# Fitting a helical minibinder to the face of a bacterial cupin

The target is a bacterial cupin, a member of a family built around a small β-barrel. The binding site is a stretch of β-strands and adjoining loops, rich in polar and charged side chains and dotted with glycines and prolines. A 92-residue minibinder lies against it, mainly through helices 1 and 3.

Target sequence: MENFCKLADAMQFGAEKMKKTGLFETERLFCDVYCFEPGQSQSPHTHEGSDKIYFVVQGKGRFQIGDEGRELGEQEIAIAPSGQRHGVTNPGPERLVLLVFMAPKPSH

Starting binder sequence: NPGETPEERRRRLMNENYDVLMRDSIGLIKEAKAEGYSPEEIQAMLKELFEAHIRAAAKVVGVSEAAVRLYFKVAWEYLNAKYLGIEAPDAR

The two are predicted to dock like this:
Amino acid sequence: MENFCKLADAMQFGAEKMKKTGLFETERLFCDVYCFEPGQSQSPHTHEGSDKIYFVVQGKGRFQIGDEGRELGEQEIAIAPSGQRHGVTNPGPERLVLLVFMAPKPSH
Amino acid sequence: NPGETPEERRRRLMNENYDVLMRDSIGLIKEAKAEGYSPEEIQAMLKELFEAHIRAAAKVVGVSEAAVRLYFKVAWEYLNAKYLGIEAPDAR
């Protein structure tokens, strides 16, 4: 595993659905970049035993975490703690890029 | 609000309308469950509530209904999964 990377080199966008690209992964965590074209989303879901942090790199996202929803823009941060259902959509019109961490890594 | 840019105002109004949608939706779900409606019946009621809120928010914020529908999509999927046990097809 390389210890350094440039996030922009890992950004990939899908025509049909959002794309996740791995940046780093250890036994304890992973760190990904998520890329969304306008209108793309990651539907609400849960990760038992893992916390997920989102950092907005570019664009804006509509987040739902538990019963709480918020629009976040560049340099804003959210956490989805273990067991809380969470999802995000790119309301557009710009592309959305998120830096995402999860620890510990979720079960497959 | 005074000193607010147009984008700050839009963001605030969208957040306020989203919060009202969530509050009204959860209230409707709880009342309908207490009256013995099935998850599918409650979903139909919730769909009507969503359409009304989409129209109202579009008017208040000054954006298209299509834009509001995208903005509210995650709320729809969340409420269905959390309160009605109806998962979105691509929830992972």

Every structure and binding effect here is computed, and it would take experiments to confirm any of them. Each candidate adds one or two mutations to the running best binder, initially the starting design, and is compared with it.

## The Arg62 and Pro91 side of the target, and a binder loop

Leu70Ala, in helix 3, is predicted to destabilize the complex. The leucine rests against target Gly39, whereas the alanine touches target Pro91 instead, and binder Val74 picks up target Val88 and Thr89. A lone methyl group probably covers this edge of the site less well, despite the new contacts. Leu70 stays.

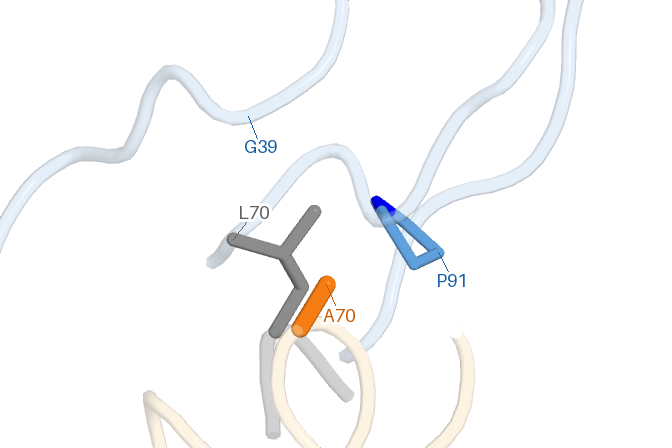
Leu70Ala beside target Gly39 and Pro91, with the old side chain in gray, the new one in orange and target residues in blue. Dashes in these pictures mark polar contacts in a single prediction; the description keeps to bonds found in a majority of the models.

Asn15Leu/Asp90Gly comes out far behind in the prediction, with no reliable placement of the binder. Asn15, in helix 1, hydrogen-bonds to target Arg62 and the backbone of target Glu71, which a leucine side chain cannot do. Asp90, in a binder loop, only grazes target Ser43. That makes position 15 the likelier cause, although the pair does not separate the two.

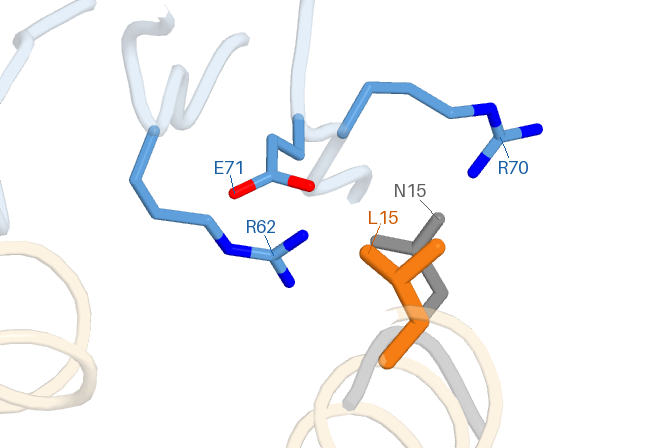
Asn15Leu with target Arg62, Arg70 and Glu71.

With Tyr37Lys, the prediction is essentially unchanged. Neither side chain makes a lasting contact with the target from this binder loop, so even trading a ring for a charge seems to matter little. The mutation is not kept.

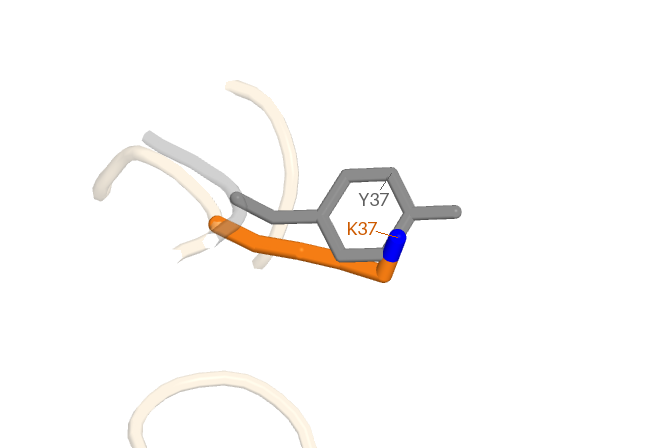
Tyr37Lys, with no target residue near enough to be drawn.

Tyr71Met is expected to give a stronger binder. The helix 3 tyrosine hydrogen-bonds to target Arg62 and Glu71 and packs against both, as well as target Pro91. Methionine keeps only the packing on Arg62 and Pro91, while binder Leu70 now reaches that proline too. A slimmer side chain may settle here more easily, enough to outweigh the lost hydrogen bonds. This candidate becomes the running best.

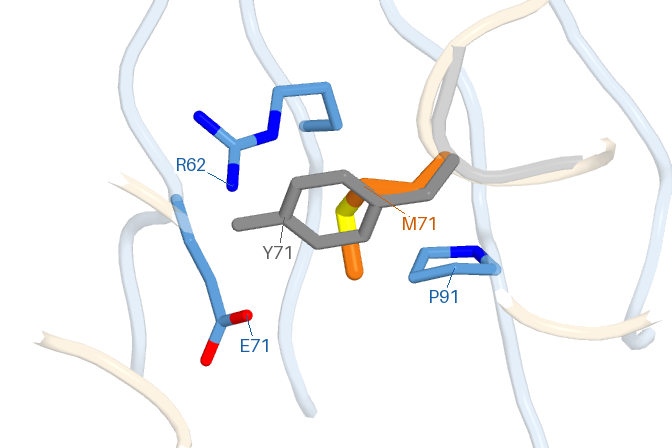
Tyr71Met among target Arg62, Glu71 and Pro91.

## Along the target's Arg62 strand and Asp67 loop

The modelled interface deteriorates sharply with Tyr78Phe. Both rings lie against target Pro44, Gln64, Gly66, Asp67 and Arg85, but only tyrosine has the hydroxyl that hydrogen-bonds to the backbone of Gly66 and Asp67 and to the Asp67 side chain. A new salt bridge from binder Lys82 to target Asp67 does not make up the loss. With the packing partners unchanged, the result points to the hydroxyl as an anchor on this target loop, and Tyr78 stays.

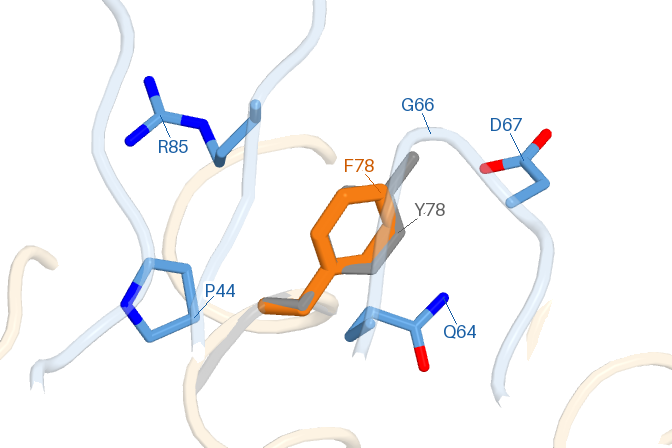
Tyr78Phe against target Pro44, Gln64, Gly66, Asp67 and Arg85.

Asn15His is expected to be a weaker binder. Histidine makes neither of the asparagine's hydrogen bonds to target Arg62 and Glu71, and merely brushes target Gly69 and Arg70. Binder Met71 also loses its packing on target Arg62. Polarity alone appears insufficient here: the short amide probably has the right reach and geometry for both partners.

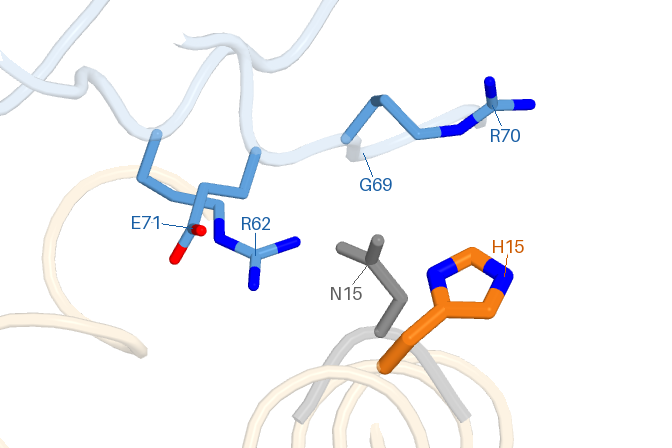
Asn15His near target Arg62, Gly69, Arg70 and Glu71.

Tyr18His/Ala75Gly comes out behind in the prediction. Tyr18 stretches from helix 1 across target Arg62, Gln64 and Gly69, hydrogen-bonding to Gln64. Histidine bonds to and packs against Arg62 alone. Binder Met22 loses target Gln64 and Asp67, though binder Met71 and Val74 gain packing on target Glu71 and Arg62, respectively.

Position 75 hardly reaches target Gln64 in either form, but glycine tends to loosen a helix. The smaller ring, the glycine or both could be responsible, and neither is kept.

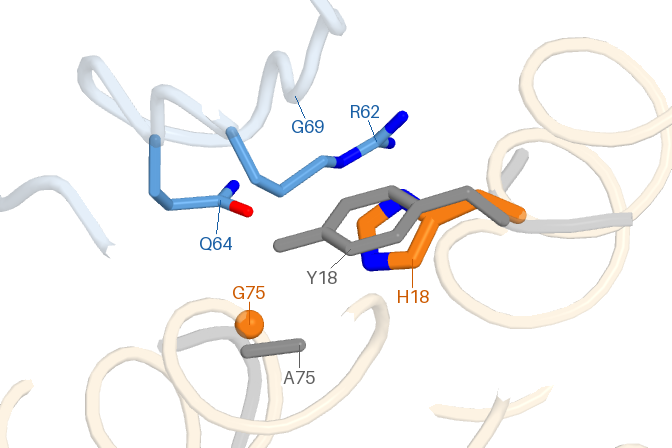
Tyr18His/Ala75Gly with target Arg62, Gln64 and Gly69.

## Helix 1 at the charged patch, and helix 3 at the Asp67 loop

Glu7Gln is predicted to destabilize the complex. In the running best, binder Glu7 forms a salt bridge with target Lys60 while sitting near the like charge of target Glu71. Glutamine has almost the same shape but no charge, and holds no steady contact. In this setting the attraction seems to be worth more than the repulsion costs.

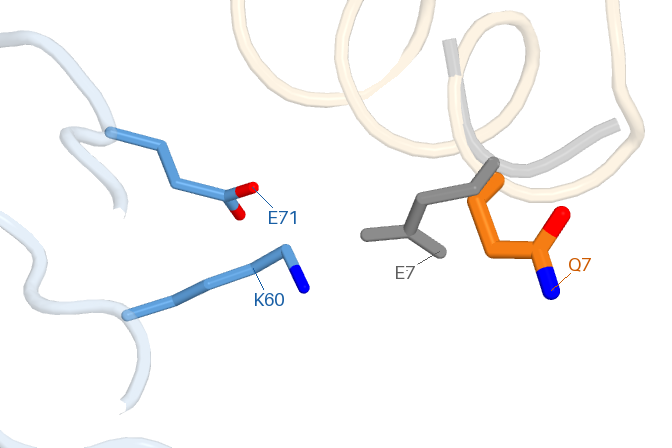
Glu7Gln near target Lys60 and Glu71.

Tyr78Lys is expected to be a much weaker binder, and the model cannot settle on a trustworthy pose. Lysine might look like a partner for target Asp67, but it offers neither the flat ring nor the hydroxyl with which tyrosine engages that loop. Together with the phenylalanine result, this suggests a specific need for tyrosine.

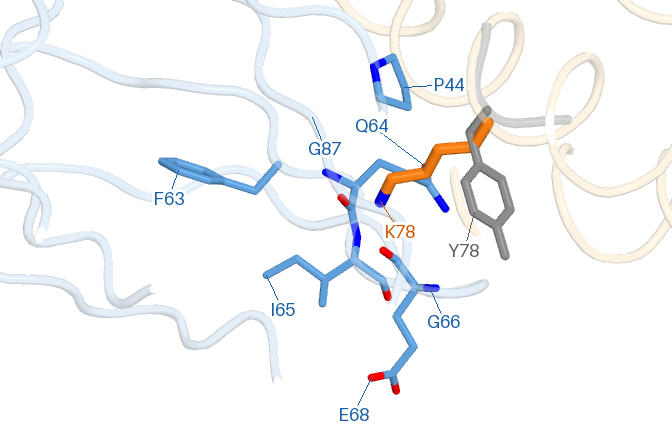
Tyr78Lys laid onto the earlier design's pose, with target residues including Pro44, Gln64 and Gly66.

With Glu7Asn/Arg10Met, the modelled interface deteriorates. Two salt bridges disappear, from binder Glu7 to target Lys60 and from binder Arg10 to target Glu71, and neither neutral replacement finds a steady partner. Binder Arg11 takes up a salt bridge with target Glu71, apparently without compensating. The result fits a preference for complementary charges, though each mutation's share is unknown.

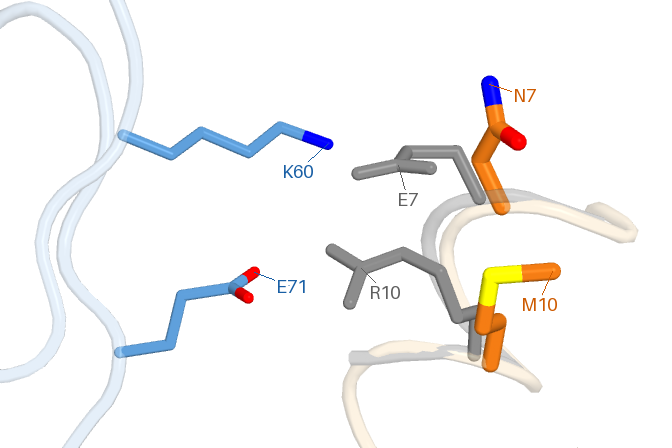
Glu7Asn/Arg10Met beside target Lys60 and Glu71.

Arg10Glu/Arg11Phe falls far behind in the prediction. Reversing the charge at position 10 removes its salt bridge to target Glu71. Phenylalanine at 11 still packs on that glutamate, but gives up the arginine's hydrogen bond to its backbone and the salt bridge to target Glu76. Binder Asn15 loses its own bond to the Glu71 backbone as well. Taking two positive charges away from this acidic patch probably unravels a shared polar network, so both arginines stay.

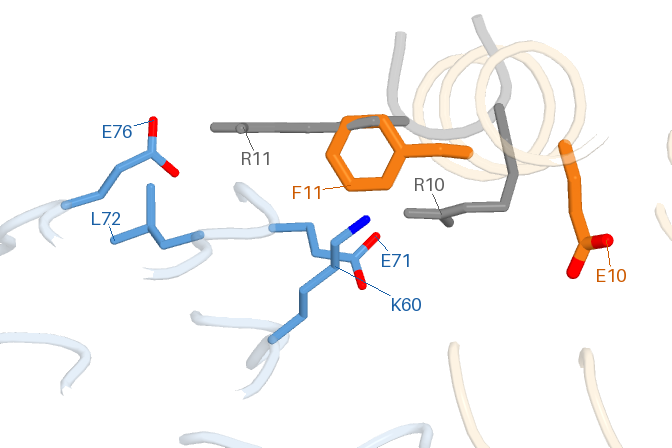
Arg10Glu/Arg11Phe with target Lys60, Glu71, Leu72 and Glu76.

Asn15Leu/Tyr83Arg is predicted to destabilize the complex severely, leaving the binder's position uncertain. The mutations replace the asparagine that bonds to target Arg62 and Glu71 and the helix 3 tyrosine that bonds to target Asp67. Both candidates containing Leu15 lose a dependable pose, which strengthens the suspicion against it. The effect of binder Arg83 alone remains unknown.

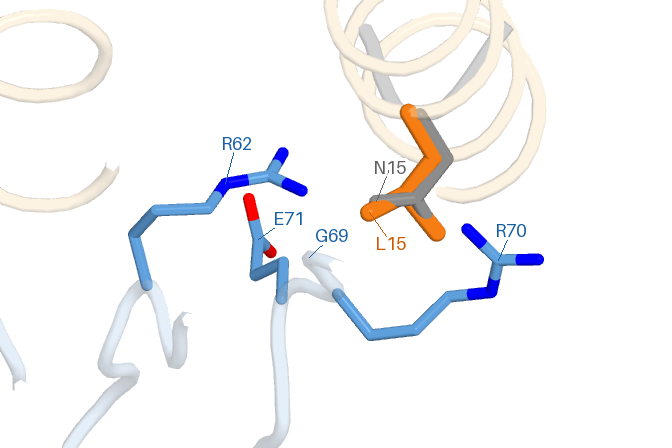
Asn15Leu laid onto the earlier design's pose, near target Arg62, Gly69, Arg70 and Glu71.

## The center of the site and its rim

Asp19Ser leaves the modelled interface about as good as before. The helix 1 aspartate only skims target Gly69, and serine has no lasting contact, so little seems to be at stake. The running best keeps Asp19.

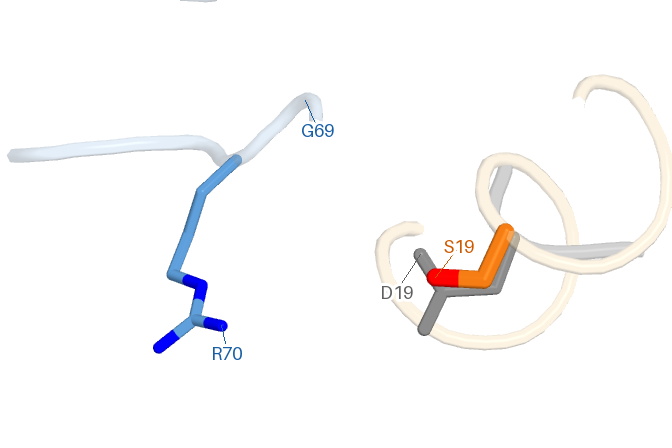
Asp19Ser near target Gly69 and Arg70.

Met22Asn/Val74Ile is predicted to stabilize the complex. Where Met22 simply packs against target Gln64 and Asp67, asparagine hydrogen-bonds to Gln64 and the Asp67 backbone, a natural match for this polar surface. Isoleucine at 74 keeps the valine's contacts with target Pro44, Gln64 and Gly87, and with one more carbon it also covers target Val88 and Thr89.

Elsewhere, binder Asn15 gains packing on target Arg70, and binder Lys73 loses its hydrogen bond to target Ser41. Either mutation could plausibly help, so the credit belongs to the pair. Both join Met71 in the new running best.

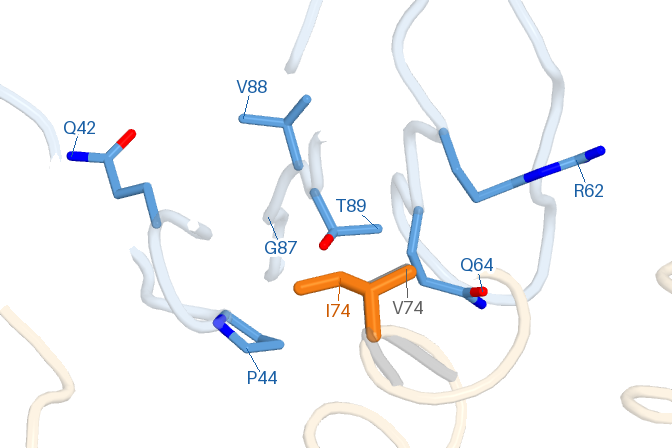
Val74Ile among target residues including Pro44, Gln64, Gly87, Val88 and Thr89.

The modelled interface improves with Met71His. Histidine keeps the packing on target Pro91 and hydrogen-bonds to target Arg62, against which methionine only packs. Binder Lys73 regains target Ser41 and adds a bond to the backbone of target Gly39. A compact polar ring may combine the easier fit of methionine with some of the original tyrosine's hydrogen bonding.

Binder Asn15 loses its packing on target Arg70, and the salt bridge from binder Glu7 to target Lys60 goes too, so that bridge is apparently not indispensable. His71 is carried forward.

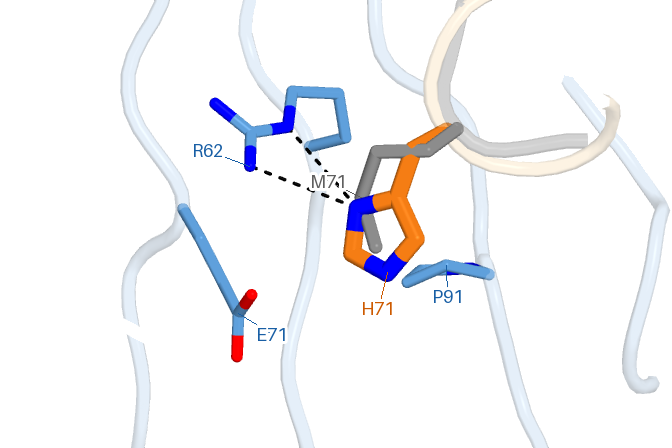
Met71His with target Arg62, Glu71 and Pro91.

Leu70Tyr/Lys82Asp is expected to be a weaker binder. Tyrosine retains the leucine's contact with target Pro91 and adds target Gly39. At position 82, where lysine scarcely meets target Arg85, aspartate packs against it and forms a salt bridge, but also sits near the negative charge of target Asp67. The added contacts do not explain the decline; that repulsion or the bulkier ring might. Neither mutation is kept.

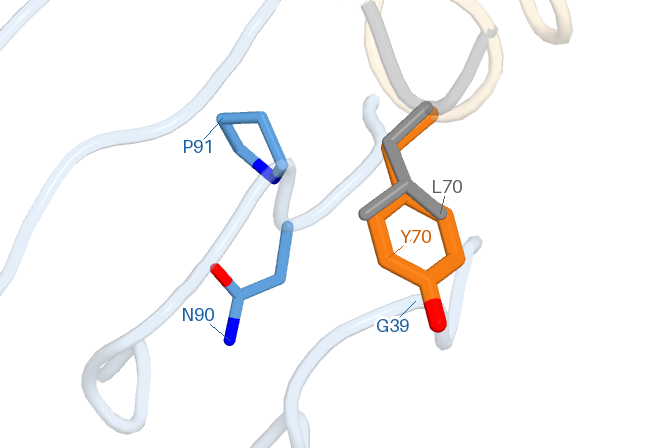
Leu70Tyr beside target Gly39, Asn90 and Pro91.

## The resulting complex

The best design overall carries Met22Asn/Tyr71His/Val74Ile, with position 71 reached by way of methionine. It comes out far ahead of the starting design in the prediction, and its interface is modelled with confidence.

Final binder sequence: NPGETPEERRRRLMNENYDVLNRDSIGLIKEAKAEGYSPEEIQAMLKELFEAHIRAAAKVVGVSEAAVRLHFKIAWEYLNAKYLGIEAPDAR

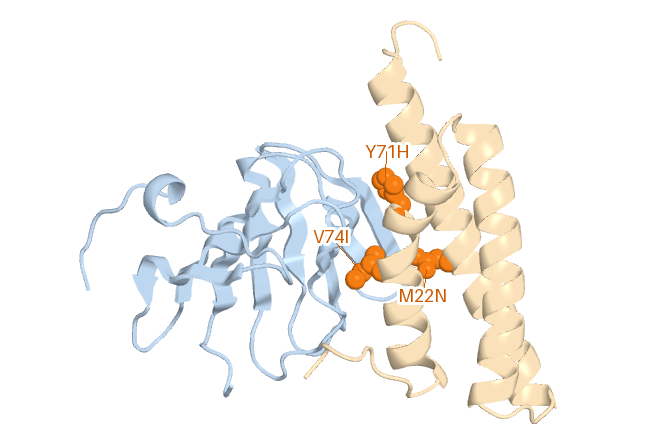
The whole final complex, with the target in pale blue, the binder in pale orange and the side chains that differ from the start as orange spheres.

## What this target wants from a binder

The predictions favor precisely placed polar groups on two helices. The clearest cases are binder Tyr78, whose ring and hydroxyl engage the target's Gly66–Asp67 loop, and binder Asn15, whose small amide links target Arg62 to the Glu71 backbone. Phenylalanine or lysine at 78 and histidine at 15 are disfavored, as are both pairs containing Leu15.

Along helix 1, the models prefer keeping Arg10 and Arg11 opposite target Glu71 and Glu76, and Tyr18 across target Arg62 and Gln64, although these were changed only in pairs. Glutamate is preferred to glutamine at binder position 7, though its salt bridge comes and goes.

In the center, the favored combination is binder Asn22, bonding to target Gln64 and Asp67, with binder Ile74 covering target Pro44 and Gly87 through Thr89. At binder position 71, between target Arg62 and Pro91, histidine is predicted to beat methionine, which beats tyrosine. Leucine is favored over alanine at binder position 70, while positions 19 and 37 tolerate the changes tried.

Above all, the predictions argue against stripping the hydrogen bonds from binder positions 15 and 78 or removing the arginines that face the target's acidic patch. They also caution against assuming that an extra contact or salt bridge makes a better design.